Interviewer: The starting design is a nanobody against ribosome-binding factor A from Fulvimarina manganoxydans.

Target: MRDDMDRIETLIRSRIEEDFTNVPIVRVDVKPDTDEDGEDILWVRVIFDGQPADLDRRAVLKSIGRLRDVLEDIDVYDFPVISFASLADVHAASSA

Starting design: EVQLVESGGGLVQAGGSLRLSCVASGIRIKRHPLAWYRQPPGNERDWVATIVQEVTLYADSVKGRFTVSRDNAKNTLYLQMNSLEPEDTATYYCWDHDNDIWGQGTLVTVSS

The predicted pose of the binder on its target:
């Protein structure tokens, strides 16, 4: 586990909140891993209050590059693999 | 050199299905934001679908009928088109956001 994970999560959440202003961001979960090719990645799961259609398409398209920019400023080169989950879907799965 | 090559277009009857392919070279598609656009005859190029890692987004006109996906091992982006309508007739293009590169397009014609 990386010693700087709290810093990494804070940077990622701040950037996501800055870029995705159309929906409230509830939580951002970040987990380090290695992909199938042995390359270092960060799983980035964004939990938001809204529907997938509420996500700004341009912000989605730019998200990887923008996350890489803030991570590279602190010498983190793990590739961010981003996904979005609505709060309603997370709660439905938990309470079933 | 980054190149995108679409294929799989053709003539299909309304209600039918097609799968379009976009084979990439010079990039690894698993790392790139990618999209499908289409240009109906005599009209502007319209957005169809976007894929960014685990995220897929669709234009309202195709939602529920089209599915974008990729095969990282083949470096290929797909568009599965079901329940095709004459209004889906267009030249379909794949697009790499990071390099702003388009393919040459593949023509889909949907007859009634």
């Amino acid at each position: 586990m990386r010693d700087d994970m709290d810093r990494i999560e804070t940077l990622i959440r701040s950037r996501i909140e800055e870029d995705f202003t159309n929906v409230p961001i509830v939580r951002v979960d970040v987990k380090p891993d290695t992909d199938e090719d042995g390359e270092d990645i960060l799983w980035v799961r964004v939990i938001f209050d809204g529907q997938p259609a509420d996500l700004d398409r341009r912000a989605v398209l730019k998200s990887i590059g923008r996350l890489r920019d803030v991570l590279e400023d602190i010498d983190v080169y793990d590739f961010p693999v981003i996904s979005f989950a609505s709060l309603a879907d997370v709660h439905a799965a938990s309470s079933a | 050199e980054v190149q995108l090559v679409e294929s799989g277009g053709g003539l299909v009857q309304a209600g039918g299905s097609l799968r379009l392919s976009c084979v990439a070279s010079g990039i690894r598609i698993k790392r790139h934001p990618l999209a499908w656009y289409r240009q109906p005859p005599g009209n502007e190029r319209d957005w169809v679908a976007t894929i960014v890692q685990e995220v897929t987004l669709y234009a309202d006109s195709v939602k529920g009928r089209f599915t974008v996906s990729r095969d990282n091992a083949k470096n290929t982006l797909y568009l599965q088109m079901n329940s095709l309508e004459p209004e889906d007739t267009a030249t379909y293009y794949c697009w790499d956001h990071d390099n702003d590169i388009w393919g040459q397009g593949t023509l889909v014609t949907v007859s009634s």

With each chain numbered sequentially, how does it sit?

Designer: Every structure and effect here is predicted, and none is measured. In CDR1, binder R28, K30 and R31 form salt bridges with an acidic patch: target D35, E36, D37 and E39. CDR2 lies against target V60, L61 and I64 on a helix, and the strand from V81 to F84. CDR3 meets target L61 and K62. This design is our reference until another beats it.

Interviewer: Are R to H at position 28 and R to K at position 31 bad news for binding?

Designer: Yes, predicted binding weakens. Binder H28 loses the salt bridges to target D37 and E39, while binder K31 keeps target E39 but loses D35. Poorer charge pairing may be responsible.

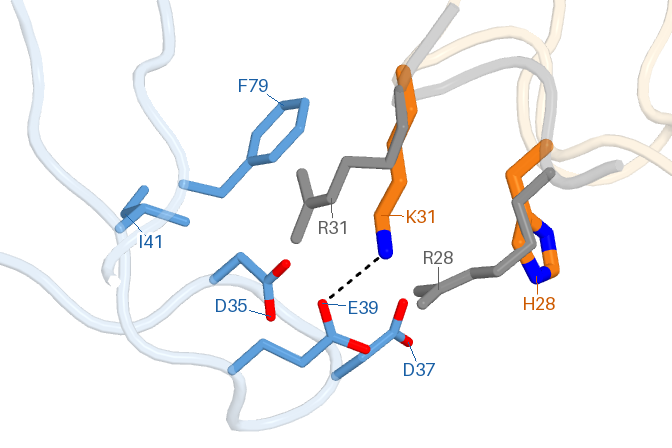
R to H at position 28 and R to K at position 31 (old gray, new orange), with target D35, D37 and E39 (blue). In every panel, a dashed line is a polar contact in that particular model; only those that persist from model to model count as bonds in the text.

Interviewer: True or false: with V to A at position 55 and L to I at position 57, binding about equals the reference's.

Designer: False; it is predicted to be worse. Both positions lose target V60, and the small alanine also loses target I82, suggesting that this hydrophobic surface is left underfilled.

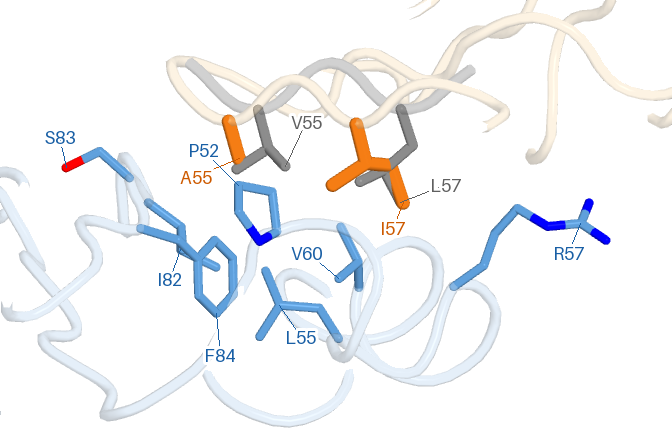
V to A at position 55 and L to I at position 57, with target V60, I82 and F84.

Interviewer: Sort E to D at position 54 with L to F at position 57: stronger, weaker or unchanged?

Designer: Far weaker, as modelled. The phenylalanine reaches more target residues, but binder D54 loses the backbone hydrogen bond to target I82, and binder Y37 its bond to target R57. The pair may shift how the binder sits.

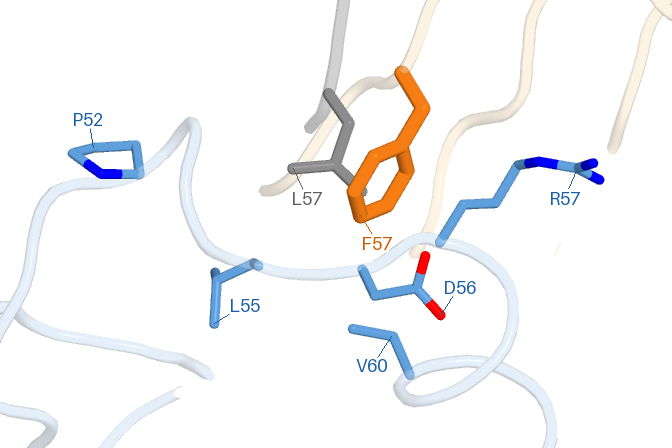
L to F at position 57, with target L55, D56, R57 and V60.

Interviewer: Are E to Q at position 54 and V to P at position 55 bad news?

Designer: No, good news for predicted binding, and this becomes the reference. The backbone hydrogen bond at binder position 54 moves from target I82 to F84, and the proline rests against target P52 and F84. Proline restricts the backbone and may stabilize this pairing, though neither replacement is tested alone.

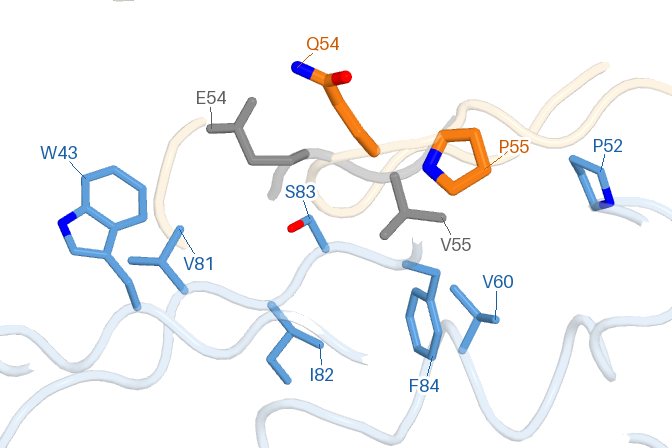
E to Q at position 54 and V to P at position 55, with target P52, I82 and F84.

Interviewer: Claim: L to I at position 34 with P to A at position 55 leaves binding about equal.

Designer: False; computed binding is worse. Binder position 34 makes no lasting contact either way. The alanine loses target P52, and binder Q54's bond returns to target I82, which fits the idea that proline sets the loop's shape.

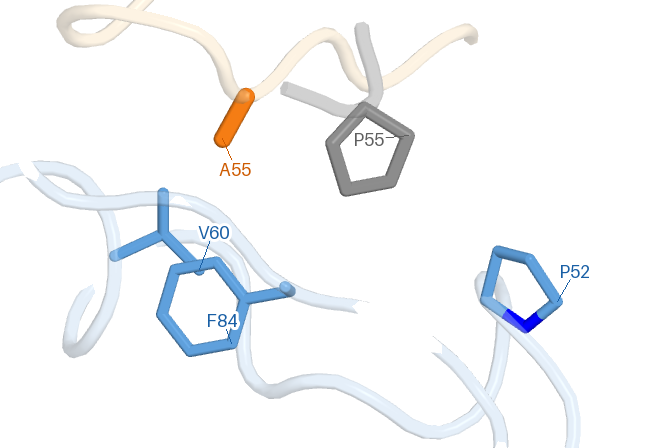
P to A at position 55, with target P52 and F84.

Interviewer: Stronger, weaker or unchanged: R to K at position 31 with Q to A at position 54?

Designer: Weaker, by prediction. The alanine keeps the backbone bond to target F84, but lysine again loses target D35. Arginine's broader charged group may span this patch better.

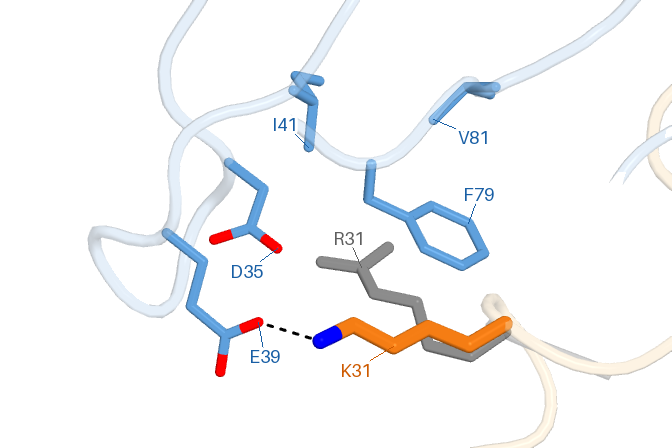
R to K at position 31, with target D35, E39 and F79.

Interviewer: Do R to Y at position 28 and P to L at position 55 hurt?

Designer: Yes, predicted binding falls sharply. Tyrosine gives up the salt bridges. The leucine finds hydrophobic contacts, but binder Q54 loses its backbone bond to target F84, so bulk may be a poor substitute for proline's shape.

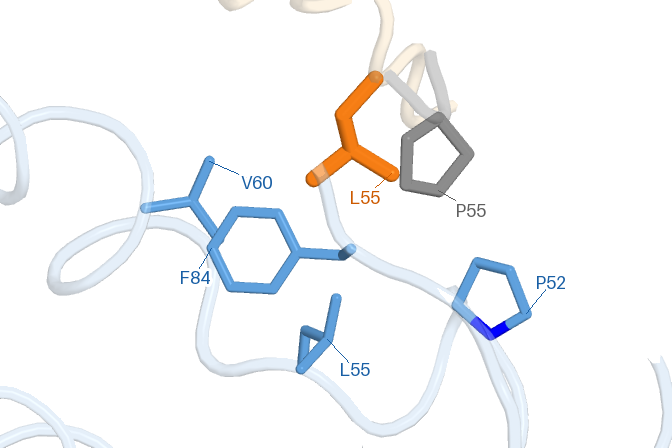
P to L at position 55, with target L55, V60 and F84.

Interviewer: True or false: a design with V to T at position 52 and L to M at position 57 roughly matches the reference.

Designer: False; it is predicted to bind far worse. It has no reliable placement, so its contacts are unknown. The valine lies against target V60 and I64, which may not suit threonine's hydroxyl.

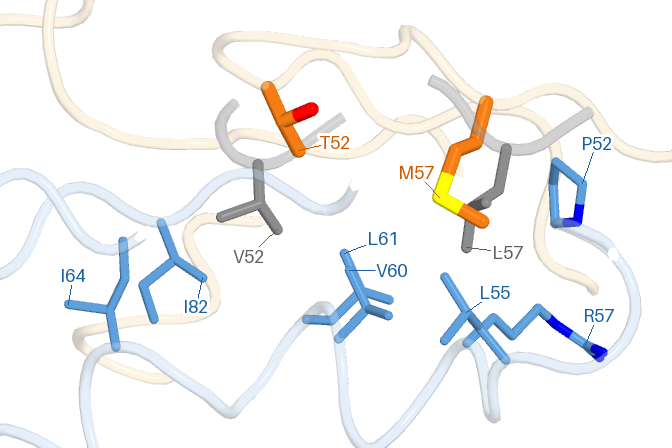
V to T at position 52 and L to M at position 57, with target R57, V60 and I64.

Interviewer: Sort R to V at position 31 with L to F at position 57.

Designer: Far weaker in the prediction, with no trustworthy arrangement to inspect. Valine cannot make arginine's salt bridges, but the larger phenylalanine could also contribute.

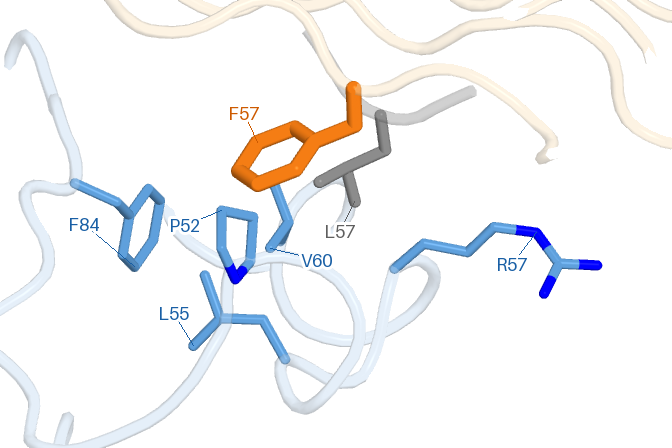
L to F at position 57, with target P52, R57 and V60.

Interviewer: Are K to N at position 30 and H to M at position 97 bad news?

Designer: Yes, very bad for predicted binding, and the binder's placement is uncertain. The reference's lysine pairs with target D35, E36 and D37, and its histidine touches target L61 and K62. Losing either could matter.

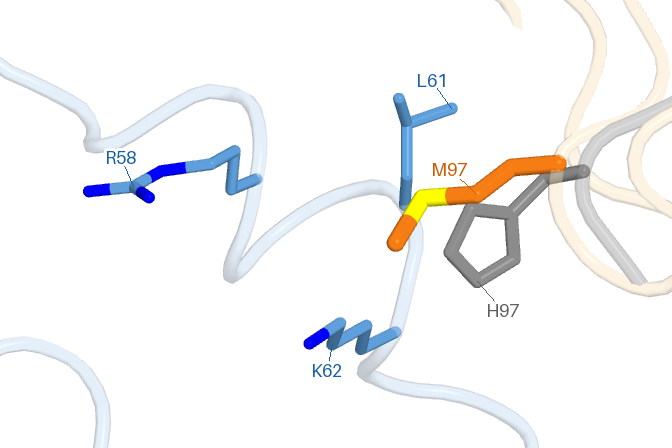
H to M at position 97, with target L61 and K62.

Interviewer: Claim: T to W at position 50 with V to Y at position 52 makes little difference.

Designer: False; expected binding is far worse, and no dependable complex emerges. The small original residues fit against the target helix, where aromatic rings may lack room.

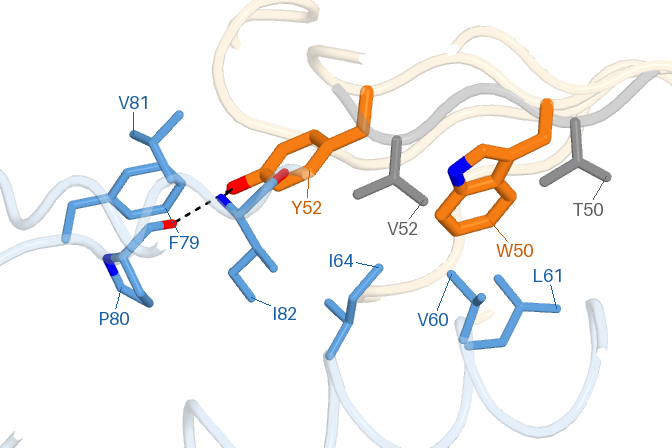
T to W at position 50 and V to Y at position 52, with target V60, L61 and I64.

Interviewer: Stronger, weaker or unchanged: K to T at position 30 with H to Q at position 97?

Designer: Far weaker, as computed, and too uncertain in structure to assign contacts. Again a positive charge facing the acidic patch goes, and again its effect cannot be separated from the histidine's.

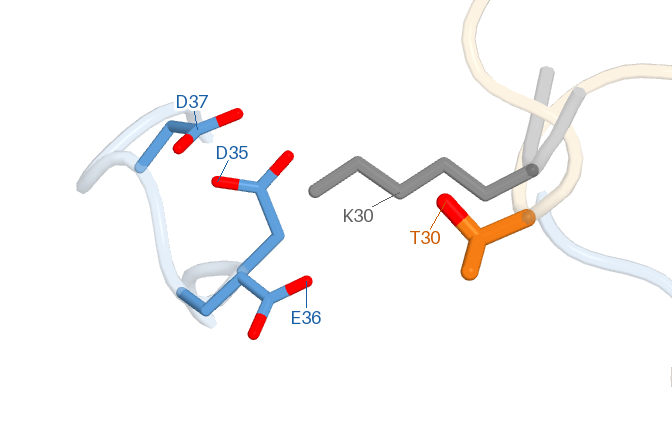
K to T at position 30, with target D35, E36 and D37.

Interviewer: Do V to A at position 52 and Q to R at position 54 harm binding?

Designer: Yes, greatly, by prediction. The arginine keeps the backbone bond and adds contact with target S83, but the alanine loses target V60 and I64. A hydrophobic gap is a plausible cause.

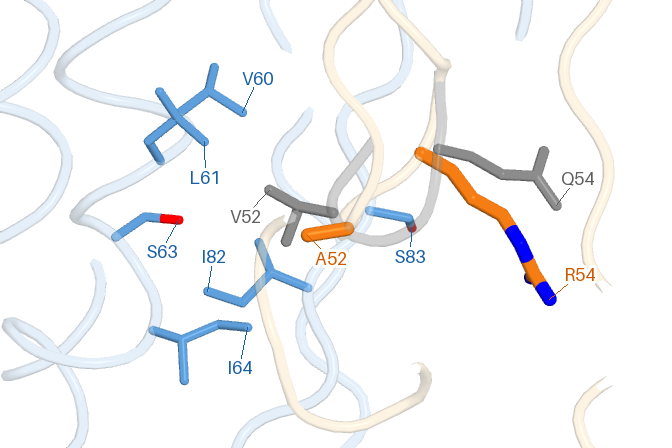
V to A at position 52 and Q to R at position 54, with target V60, I64 and S83.

Interviewer: True or false: R to Y at position 31 with V to Q at position 52 leaves binding about equal.

Designer: False; modelled binding is far worse, without a credible binding position. Removing a charge near the acidic patch and putting an amide on the hydrophobic helix face could each be costly.

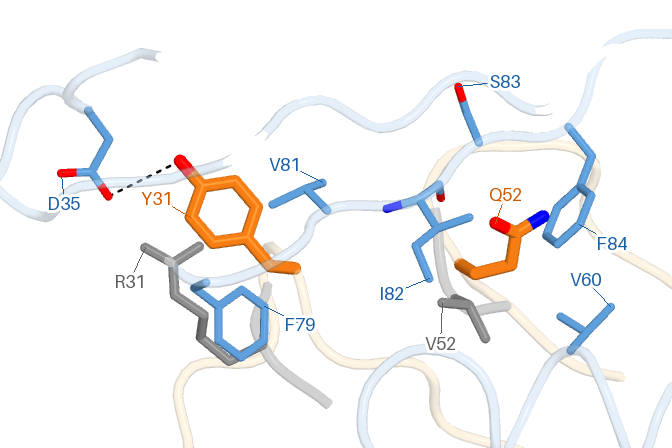
R to Y at position 31 and V to Q at position 52, with target D35, V60 and F79.

Interviewer: Sort R to H at position 28 with T to Q at position 50.

Designer: Stronger, by prediction, and this becomes the reference. Binder Q50 keeps contact with target R57 and L61 and adds a hydrogen bond to the R57 backbone, presumably through its longer reach. Binder V52 regains target L61. These gains may outweigh the salt bridges lost at position 28, though neither replacement is isolated.

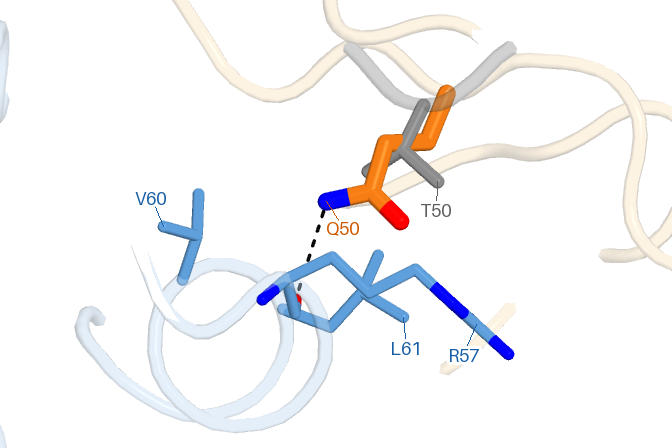
T to Q at position 50, with target R57, V60 and L61.

Interviewer: Are K to D at position 30 and Q to F at position 53 bad news?

Designer: Yes, predicted binding drops steeply. The phenylalanine adds contact with target I64 and F79, but the aspartate loses the lysine's salt bridges and is probably repelled by the acidic patch.

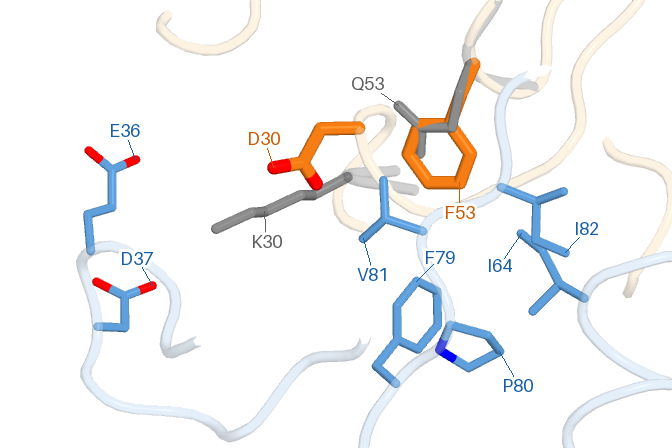
K to D at position 30 and Q to F at position 53, with target E36, D37, I64 and F79.

Interviewer: Claim: W to K at position 95 with H to Y at position 97 roughly matches the reference.

Designer: False; computed binding is worse. The tryptophan only grazes target L61, and the lysine finds no stable partner. The tyrosine keeps target L61 but loses K62, which may explain part of the drop.

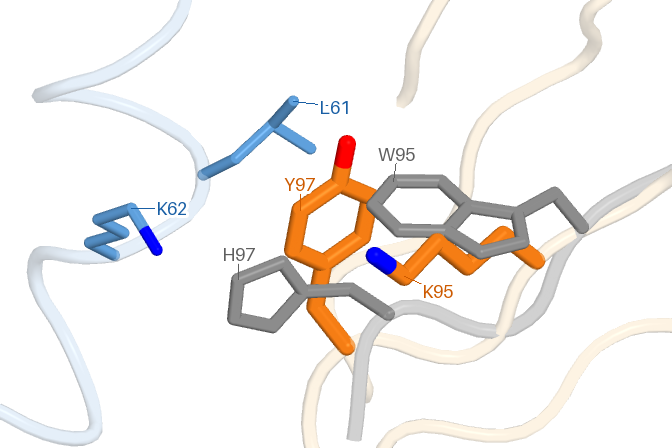
W to K at position 95 and H to Y at position 97, with target L61 and K62.

Interviewer: Stronger, weaker or unchanged: L to W at position 34 with Q to Y at position 54?

Designer: Far weaker, as modelled. The contacts don't explain it, since the backbone bond survives and the tyrosine adds target S83. Position 34 usually points into a nanobody's core, so tryptophan might strain the fold.

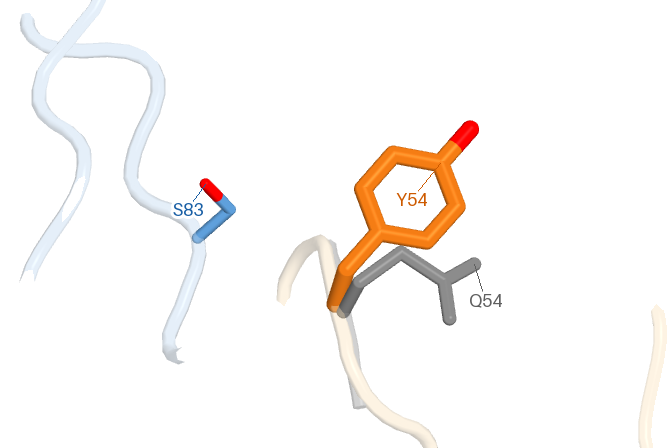
Q to Y at position 54, with target S83.

Interviewer: Are R to F at position 31 and Q to N at position 54 bad news?

Designer: Yes, expected binding weakens. The asparagine keeps the backbone bond, and the phenylalanine touches target F79 and V81 as arginine does. The lost salt bridge to target D35 is a likely cost.

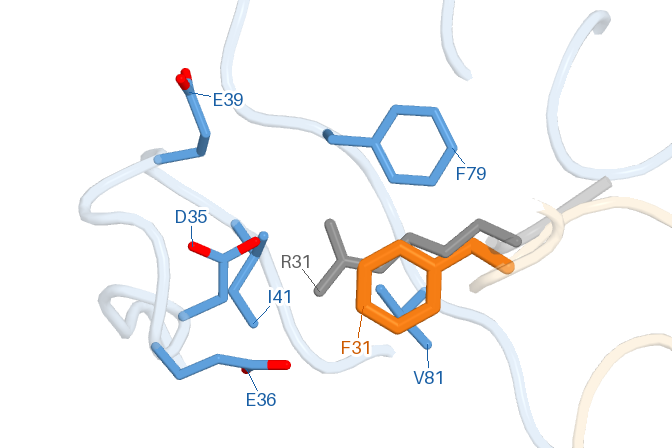
R to F at position 31, with target D35, F79 and V81.

Interviewer: Which design is best overall?

Designer: The one with R to H at position 28, T to Q at position 50, E to Q at position 54 and V to P at position 55. It is predicted to bind far better than the start, with a confidently modelled interface.

Final design: EVQLVESGGGLVQAGGSLRLSCVASGIHIKRHPLAWYRQPPGNERDWVAQIVQQPTLYADSVKGRFTVSRDNAKNTLYLQMNSLEPEDTATYYCWDHDNDIWGQGTLVTVSS

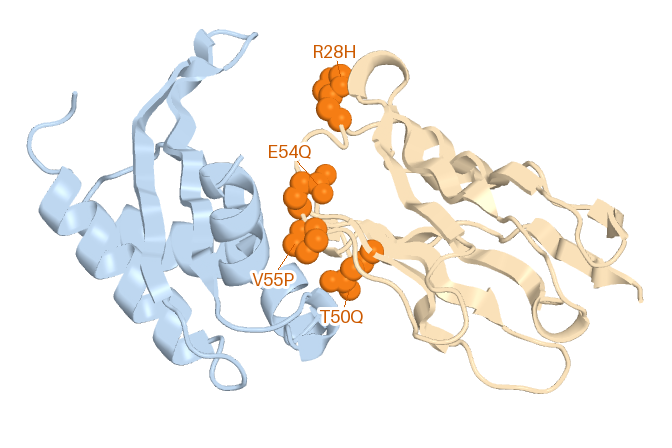
The final complex, with the target pale blue, the binder pale orange and side chains differing from the start as orange spheres.

Interviewer: What does this target want from a binder?

Designer: Replacements come in pairs here, so individual preferences are inferred. The predictions favor binder K30 and R31 facing the target's acidic patch, while the charge at position 28 appears dispensable. Against the target helix, they favor a glutamine at 50 that reaches the backbone, a compact hydrophobic valine at 52, leucine at 57 and histidine at 97. Beside the target strand, they favor proline at 55 and a backbone bond from binder Q54 to target F84.

They disfavor removing or reversing the charge at 30, replacing the arginine at 31, making 52 smaller, polar or aromatic, and putting large rings at 34, 50 or 57, even in designs that gain contacts.